The starting design is an antibody Fv that sits on a largely helical surface of its target, a cytoplasmic protein. All structures and outcomes here are computed rather than measured, so every effect on binding is a prediction.

Target: MLEIFKKLIGDKKEYRMMMARVAALSEDYQFVFKKIQNYMWNFSTGNGMDMLHIQYELIDLFEAGAAEGRQVLDITGEDVASFADELVANAKTYVSKYREDLNESIMKKLRKK

Starting design: VH: QVQLQESGPGLVKPSETLSLTCTVSGFSYSNIYLHWVRQAPGKGLEWLGVINSNGVTKYNTPFTSRLTISVDTSKNQFSLKLSSVTAADTAVYYCARKTSRNGFHWGQGTLVTVSS VL: EIVLTQSPDFQSVTPKEKVTITCRASQSVLSSLHWYQQKPDQSPKLLIKHANTLESGIPSRFSGSGSGTDFTLTINSLEAEDAATYYCQQGTLLSATFGQGTKLEIK

Predicted structure:
Amino acid sequence: MLEIFKKLIGDKKEYRMMMARVAALSEDYQFVFKKIQNYMWNFSTGNGMDMLHIQYELIDLFEAGAAEGRQVLDITGEDVASFADELVANAKTYVSKYREDLNESIMKKLRKK
Amino acid sequence: QVQLQESGPGLVKPSETLSLTCTVSGFSYSNIYLHWVRQAPGKGLEWLGVINSNGVTKYNTPFTSRLTISVDTSKNQFSLKLSSVTAADTAVYYCARKTSRNGFHWGQGTLVTVSS
Amino acid sequence: EIVLTQSPDFQSVTPKEKVTITCRASQSVLSSLHWYQQKPDQSPKLLIKHANTLESGIPSRFSGSGSGTDFTLTINSLEAEDAATYYCQQGTLLSATFGQGTKLEIK
């Protein structure tokens, strides 16, 4: 995942700043972030910008929870995989568009008028 | 389909607390991110803050001392309380749901007037 | 803290003309920039999501472009019903920033 971010951004300063935010969290937060990041790697489907947005969203959420003194599992719940899946699903705007485009193109050709 | 409905009193006296509720329906039971945005008459949109279903909050900096946003997940209700209001707090208040990349789905808004 | 600056603040335009509104972010927001239309006494209506993706039900005369810091909303062949205030917006799940708005009026 981190090597993909370097390739997509191309700006080493922005990448280092992002990782510095993660490193400023407690060890439990960093551990869970890394596990979620690796888990999401299995969903890499060639849209690195979606994955980049998800990483920033996750960092924002963890920082807000940490600022309130919350434990990381209070943020994610015990089903961390379902939490991660929801973040990915919310980022799949392009998948919804592809589904709509498929249906629309077929219905334009085959639509009963 | 997600529906958002703001409710609360339309008139609040200066120095009192403005209190609003947003009821969310047609939504699955996980991870809603509910934002509050207001708009003073003739002015632009002003973000107030956000809460998620787990109660994690973030407030716009000017409001951190006066604003409380809360959630009652058993009722799918999100609440806003703004203390020590003045005429400057007169605005249409919106609740809005945000997915990570799709911008906002907005409620209809409710006008709150702060007047003696 | 990210600031969005729209241009122009106000524009009086003739029907059928092409209109361009810009939004500049104080730092990169990648493609996480959205456009809204707001008519008097109505809530904002999402037009464009993710810089360039047209929301379902929005007329094709609306389009968006840009990435990073510079974004554009374009209305090709303006119609009278397009008189409204337009806002750009950026943010994450836990934040939002709006541009100051651009009011379009019909000459």

Numbering is sequential along each chain. Binder residues carry VH or VL, and unmarked residues are the target's. CDR-H1 meets Glu86, while CDR-H2 lies along Leu61, Ala64, Glu68, Arg70 and Ile75. CDR-H3 reaches Asp50, His53 and Asn90, and the VL loops cover the stretch from Met49 to Leu61. This design is the current lead until a candidate outranks it, and only then are mutations kept.

## Candidate 1

VH Ser30Tyr replaces a hydrogen-bond partner of Glu86, and VH Tyr33Arg replaces a ring that grazes Leu61. The pair ranks worse. No reliable pose emerges, so new contacts cannot be read, though tyrosine may be too bulky beside Glu86.

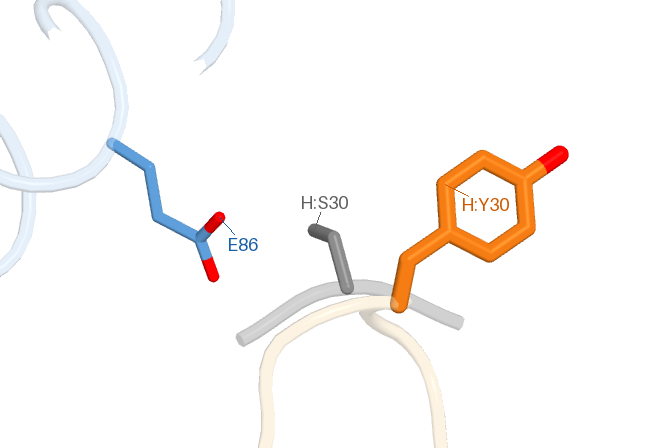
VH Ser30Tyr near Glu86, overlaid on the earlier pose, with the old side chain gray, the new one orange and the target blue. These views use one predicted model apiece and draw its polar contacts as dashes; the description keeps to bonds found in a majority of the models.

## Candidate 2

VH Ser30Gln lengthens the same Glu86 partner. It comes with VH Asn52Tyr, at the edge of Leu61, and VH Val56Ser, where valine rests against Leu61 and Ala64. This candidate ranks worse, and its placement is uncertain. Serine plausibly covers that nonpolar patch less well.

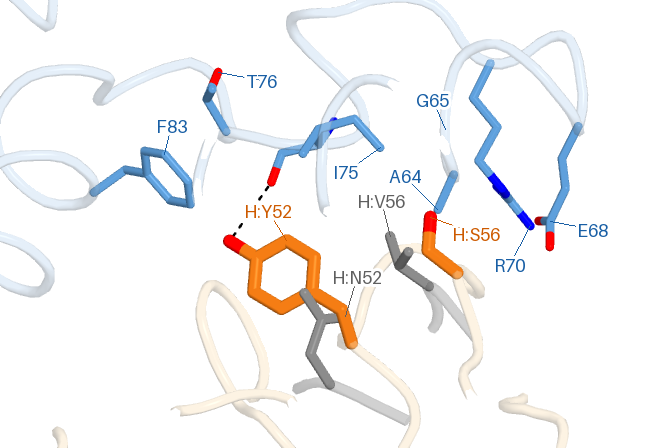
VH Val56Ser and VH Asn52Tyr with Ala64, Glu68, Arg70 and Ile75.

## Candidate 3

VH Tyr33Val shrinks the ring near Leu61. VH Asn54His alters a residue hydrogen-bonded to Arg70 and the Ile75 backbone, and VH Ser100Val one bonded to the Asn90 backbone. The result ranks worse, with no settled pose. Valine may be too nonpolar beside Asn90, but its effect is not isolated.

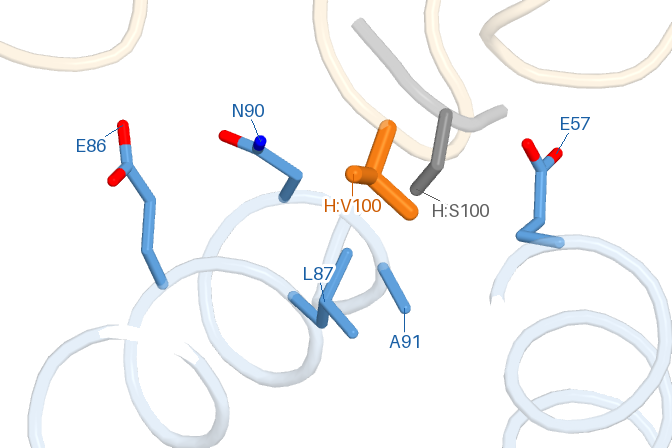
VH Ser100Val on the earlier pose, with Glu57, Leu87 and Asn90.

## Candidate 4

VH Asn31Lys changes a hydrogen-bond partner of Glu86, VH Asn102Gln a residue without steady contact, and VL Leu93Asn one that holds Glu57 through packing and a backbone hydrogen bond. Together they rank worse, and the complex is not reliably modelled. Lost leucine packing could outweigh any attraction between lysine and Glu86.

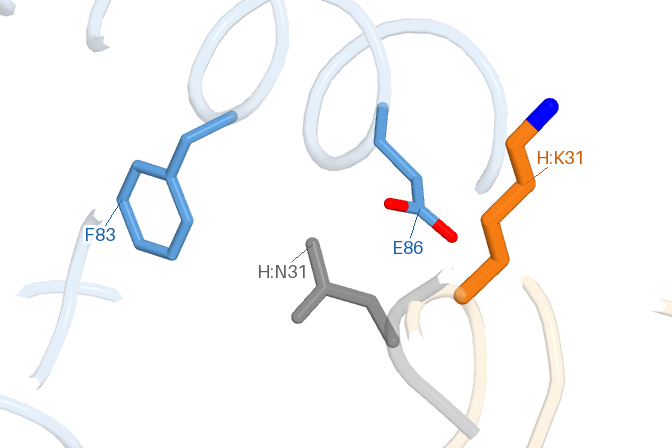
VH Asn31Lys on the earlier pose, with Phe83 and Glu86.

## Candidate 5

VH Asn31Arg replaces the asparagine bonded to Glu86, while VL His50Val replaces a histidine that brushes His53 and Thr93. The candidate ranks better and becomes the current lead.

VH Arg31 forms a salt bridge with Glu86, lies against Phe83 and hydrogen-bonds to the Thr76 backbone. VL Val50 makes no steady contact, so arginine's reach and flat, charged tip are the likelier cause. Elsewhere, hydrogen bonds appear to Asp74, Leu87 and Asn90, while some packing on Asp60 and Leu61 is lost.

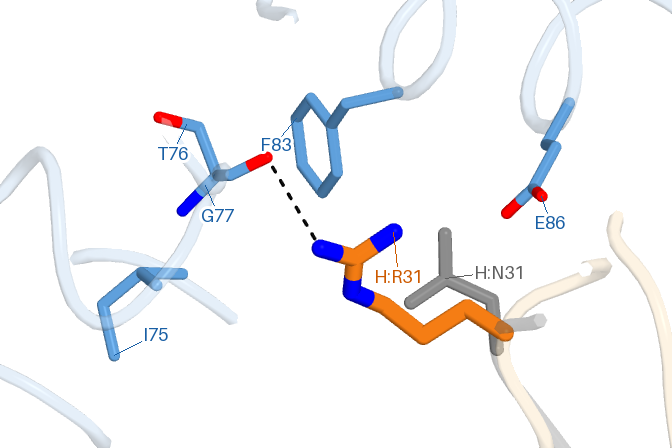
VH Asn31Arg with Thr76, Phe83 and Glu86.

## Candidate 6

VL Leu30His changes a leucine nestled against Met49, Leu52 and Tyr56, and VL Leu93Phe enlarges the one on Glu57. This ranks far worse than the current lead and yields no dependable pose. Histidine may be too polar for the Met49 patch, or phenylalanine too large beside Glu57.

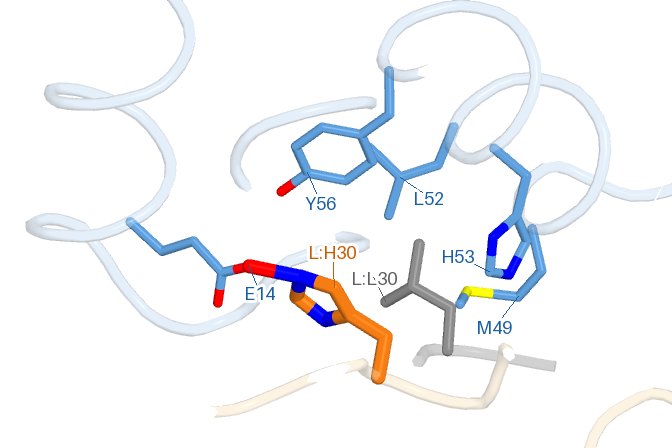
VL Leu30His with Met49, Leu52, His53 and Tyr56.

## Candidate 7

VH Arg101Asp reverses the charge of a residue that salt-bridges Asp50 and touches His53, Ile54 and Asn90. VL Ser32Leu replaces a hydrogen-bond partner of His53, and VL Thr92Ser trims a residue packed against Glu57 and bonded to Asp60. The trio ranks far worse and cannot be placed with confidence. Repulsion between the new aspartate and Asp50 is a reasonable suspect.

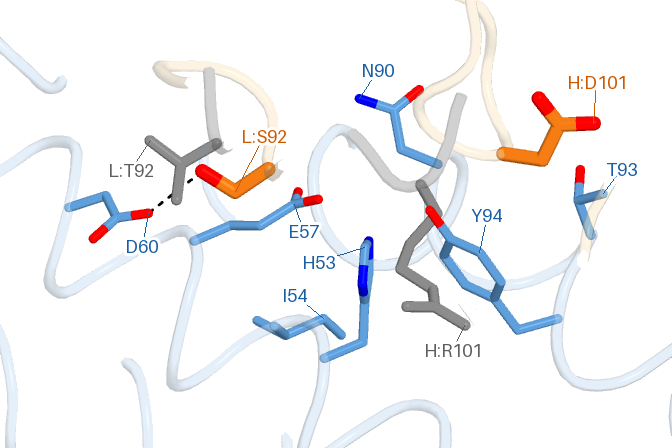
VH Arg101Asp and VL Thr92Ser with His53, Glu57, Asp60 and Asn90.

## Candidate 8

VH Arg101Asp and VL Thr92Ser change the same partners of Asp50 and Asp60, this time with VL Ser32 intact. They rank far worse, and the pose remains uncertain. These two suffice for the drop, with the charge reversal the more probable cause.

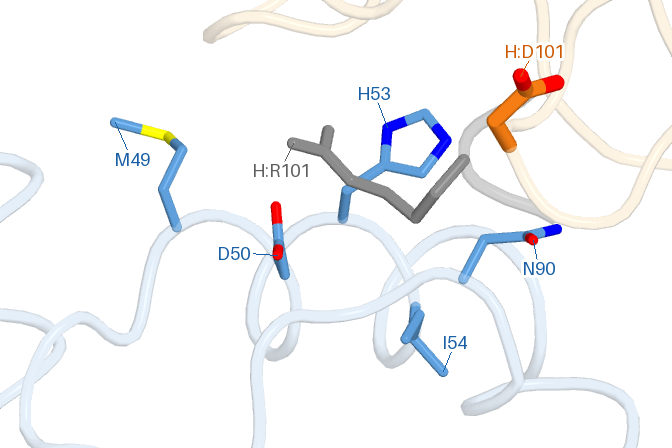
VH Arg101Asp on the earlier pose, with Asp50, His53 and Asn90.

## Candidate 9

VH Tyr29Ile and VL Ser31Tyr alter residues that only skim Glu86 and Met49, respectively. The candidate ranks far worse, without a trustworthy pose. Such faint contacts do not explain the result.

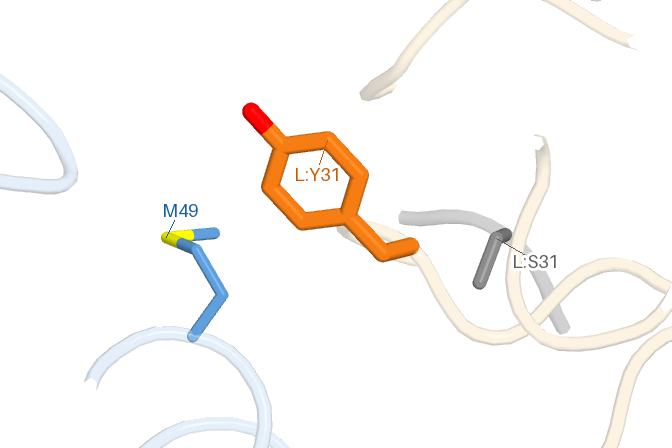
VL Ser31Tyr with Met49.

## Candidate 10

VH Tyr29Ile, at the fringe of Glu86, joins VH Arg31Leu and VH Arg101Asp, which replace the arginines paired with Glu86 and Asp50. The combination ranks far worse. Its placement is unresolved, but losing two positive charges and adding a negative one probably suits this acidic surface poorly.

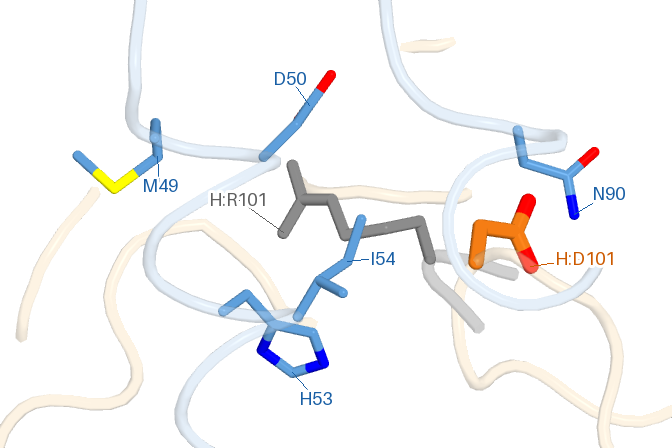
VH Arg101Asp on the earlier pose, with Met49, Asp50 and Ile54.

## Candidate 11

VH Ser30Arg and VL Ser31Glu put charges in place of serines that lightly touch Glu86 and Met49, respectively. The pair ranks worse.

VH Arg30 still only grazes Glu86, while VL Glu31 packs against Met49 and His53 and hydrogen-bonds to the latter. However, VH Thr99 loses its bond to Asn90 and VH Ser100 loses its hold on Leu87, which may outweigh the gains.

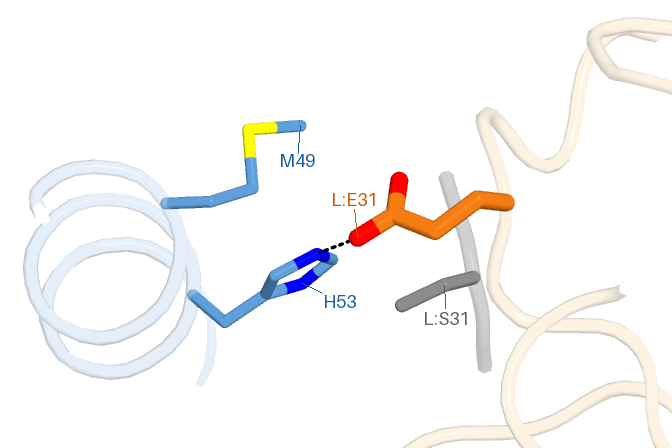
VL Ser31Glu with Met49 and His53.

## Candidate 12

VH Arg31Thr shortens the side chain spanning Thr76, Phe83 and Glu86. VL Ser31Ile adds bulk at a faint Met49 contact, and VL Leu94Val trims a residue resting on Leu61. These rank far worse, leaving no clear pose. Threonine and valine may both fall short of the old partners.

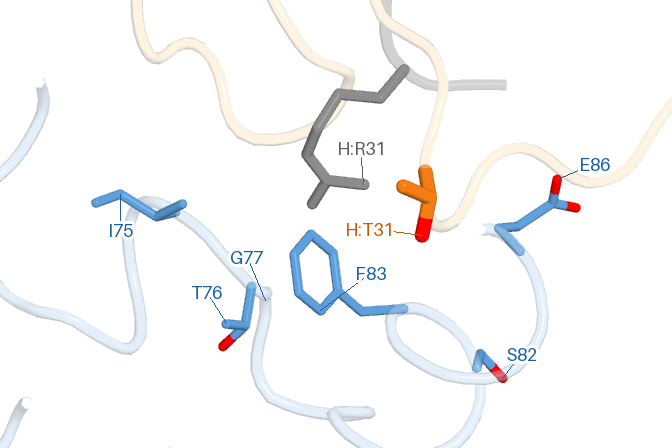
VH Arg31Thr with Thr76, Phe83 and Glu86.

## Candidate 13

VH Ser100Val replaces a serine now hydrogen-bonded to Glu57, Leu87 and Asn90, and VL Ser32Gln lengthens one bonded to His53. The result ranks far worse, with no reliable structure to inspect. Branched, nonpolar valine may fit this polar site badly, or glutamine may crowd His53.

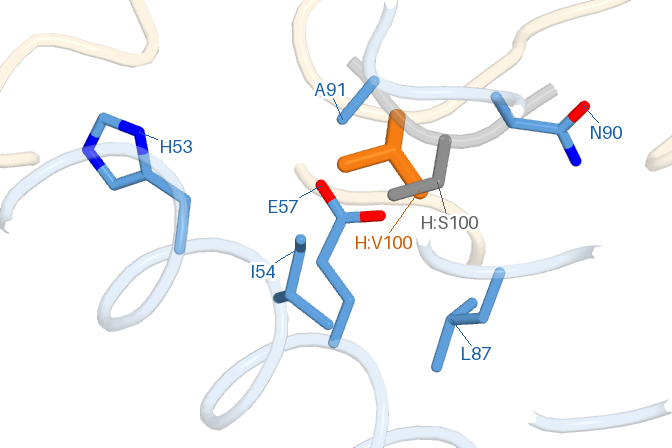
VH Ser100Val with Glu57, Leu87 and Asn90.

## Candidate 14

VH Tyr29Pro changes a marginal contact with Glu86, VH Gly55Asn a residue whose backbone bonds to Arg70, and VL Leu94Phe the leucine on Leu61. This set ranks far worse and finds no convincing placement. Adding proline or removing glycine could distort the loops.

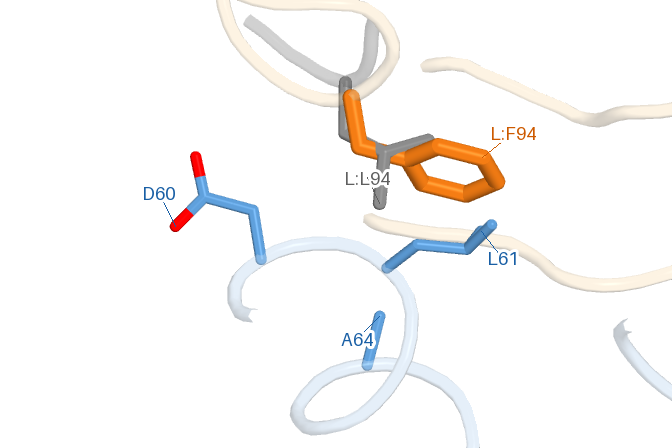
VL Leu94Phe with Asp60, Leu61 and Ala64.

## Candidate 15

VH Ser100Lys replaces the serine bonded to Glu57, Leu87 and Asn90, and VH Arg101Tyr the arginine paired with Asp50. VL Ser31Met changes a glancing contact with Met49. The candidate ranks better, and all three pass into the current lead.

VH Tyr101 hydrogen-bonds to Asn90 through its backbone and lies along Asn90, Ala91 and Lys92. VH Lys100 also leans on Asn90, while VL Met31 has no steady partner. VH Asn102 gains a bond to Glu57, though VH Asn54 and VH Thr99 lose hydrogen bonds. The Asp50 salt bridge thus appears dispensable, and the gain may come from CDR-H3 resettling around Asn90.

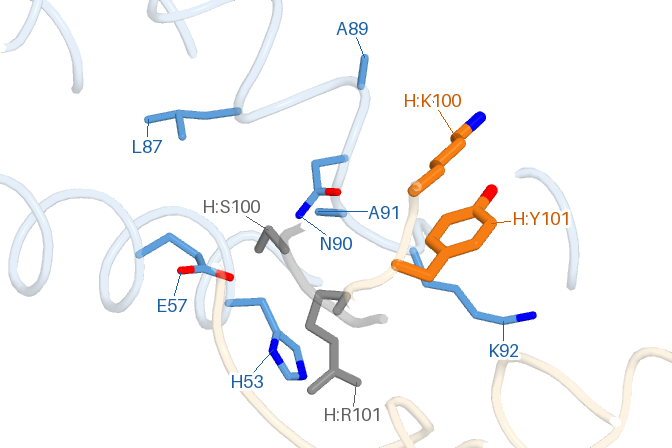
VH Arg101Tyr and VH Ser100Lys with Glu57, Asn90, Ala91 and Lys92.

## Candidate 16

VH Ser30Tyr and VH Val56Arg enlarge residues that now pack against Glu86 and Ala64, respectively. They rank far worse, and the pose is uncertain. Crowding at either site is a plausible reason.

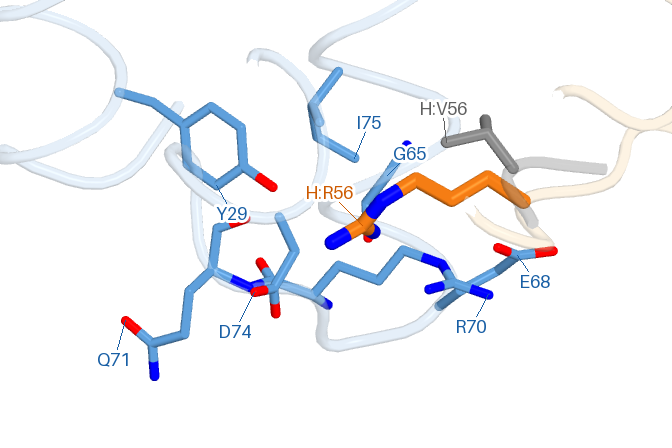
VH Val56Arg on the earlier pose, with Glu68, Arg70 and Ile75.

## Candidate 17

VH Thr57Arg replaces a threonine hydrogen-bonded to Glu68, and VL Leu30Tyr a leucine now resting on His53. The pair ranks better and is kept.

VH Arg57 forms a salt bridge with Glu68, and VL Tyr30 covers both Met49 and His53, although VH Val56 leaves Ala64. Charge pairing and broader aromatic packing could each contribute.

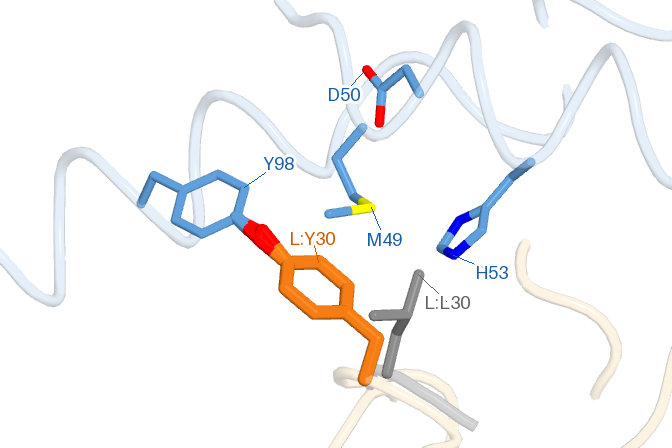
VL Leu30Tyr with Met49, Asp50 and His53.

## The resulting design

Candidate 17 is the best overall, ranking far better than the start with a confidently predicted interface. It carries VH Asn31Arg, VH Thr57Arg, VH Ser100Lys, VH Arg101Tyr, VL Leu30Tyr, VL Ser31Met and VL His50Val.

Final design: VH: QVQLQESGPGLVKPSETLSLTCTVSGFSYSRIYLHWVRQAPGKGLEWLGVINSNGVRKYNTPFTSRLTISVDTSKNQFSLKLSSVTAADTAVYYCARKTKYNGFHWGQGTLVTVSS VL: EIVLTQSPDFQSVTPKEKVTITCRASQSVYMSLHWYQQKPDQSPKLLIKVANTLESGIPSRFSGSGSGTDFTLTINSLEAEDAATYYCQQGTLLSATFGQGTKLEIK

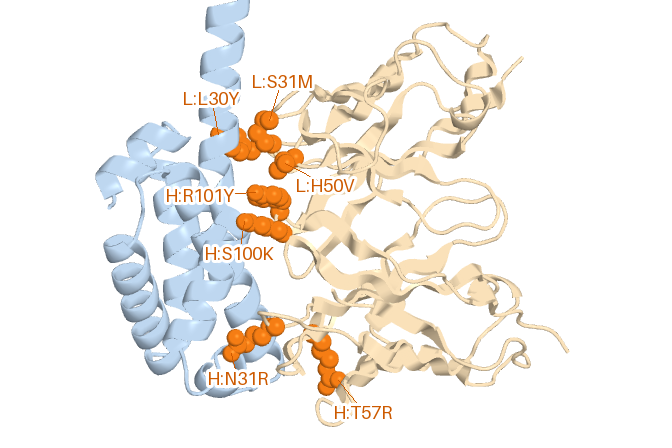
The final complex, with the target pale blue, the binder pale orange and the mutated side chains as orange spheres.

## What this target wants

The predictions favor arginines facing the target's glutamates: VH Arg31 at Glu86, where it also reaches Thr76 and Phe83, and VH Arg57 at Glu68. They favor VH Lys100 and VH Tyr101 around Asn90, with polar VH Asn102 bonding to Glu57 and Asn90. Favored packing comes from an aromatic VL Tyr30 on Met49 and His53, from VL Leu93 and VL Leu94 along Glu57 to Leu61, and from VH Tyr33 on Leu61. In CDR-H2, compact VH Val56 meets Ile75, while the backbones of VH Asn54 and VH Gly55 hold Arg70.

The rankings argue against aspartate at VH 101, valine at VH 100, larger residues at VH 30, and replacing VH Tyr29, VH Arg31, VH Val56, VL Ser32 or the CDR-L3 leucines. Every candidate combines mutations, so each preference for a single position remains an inference.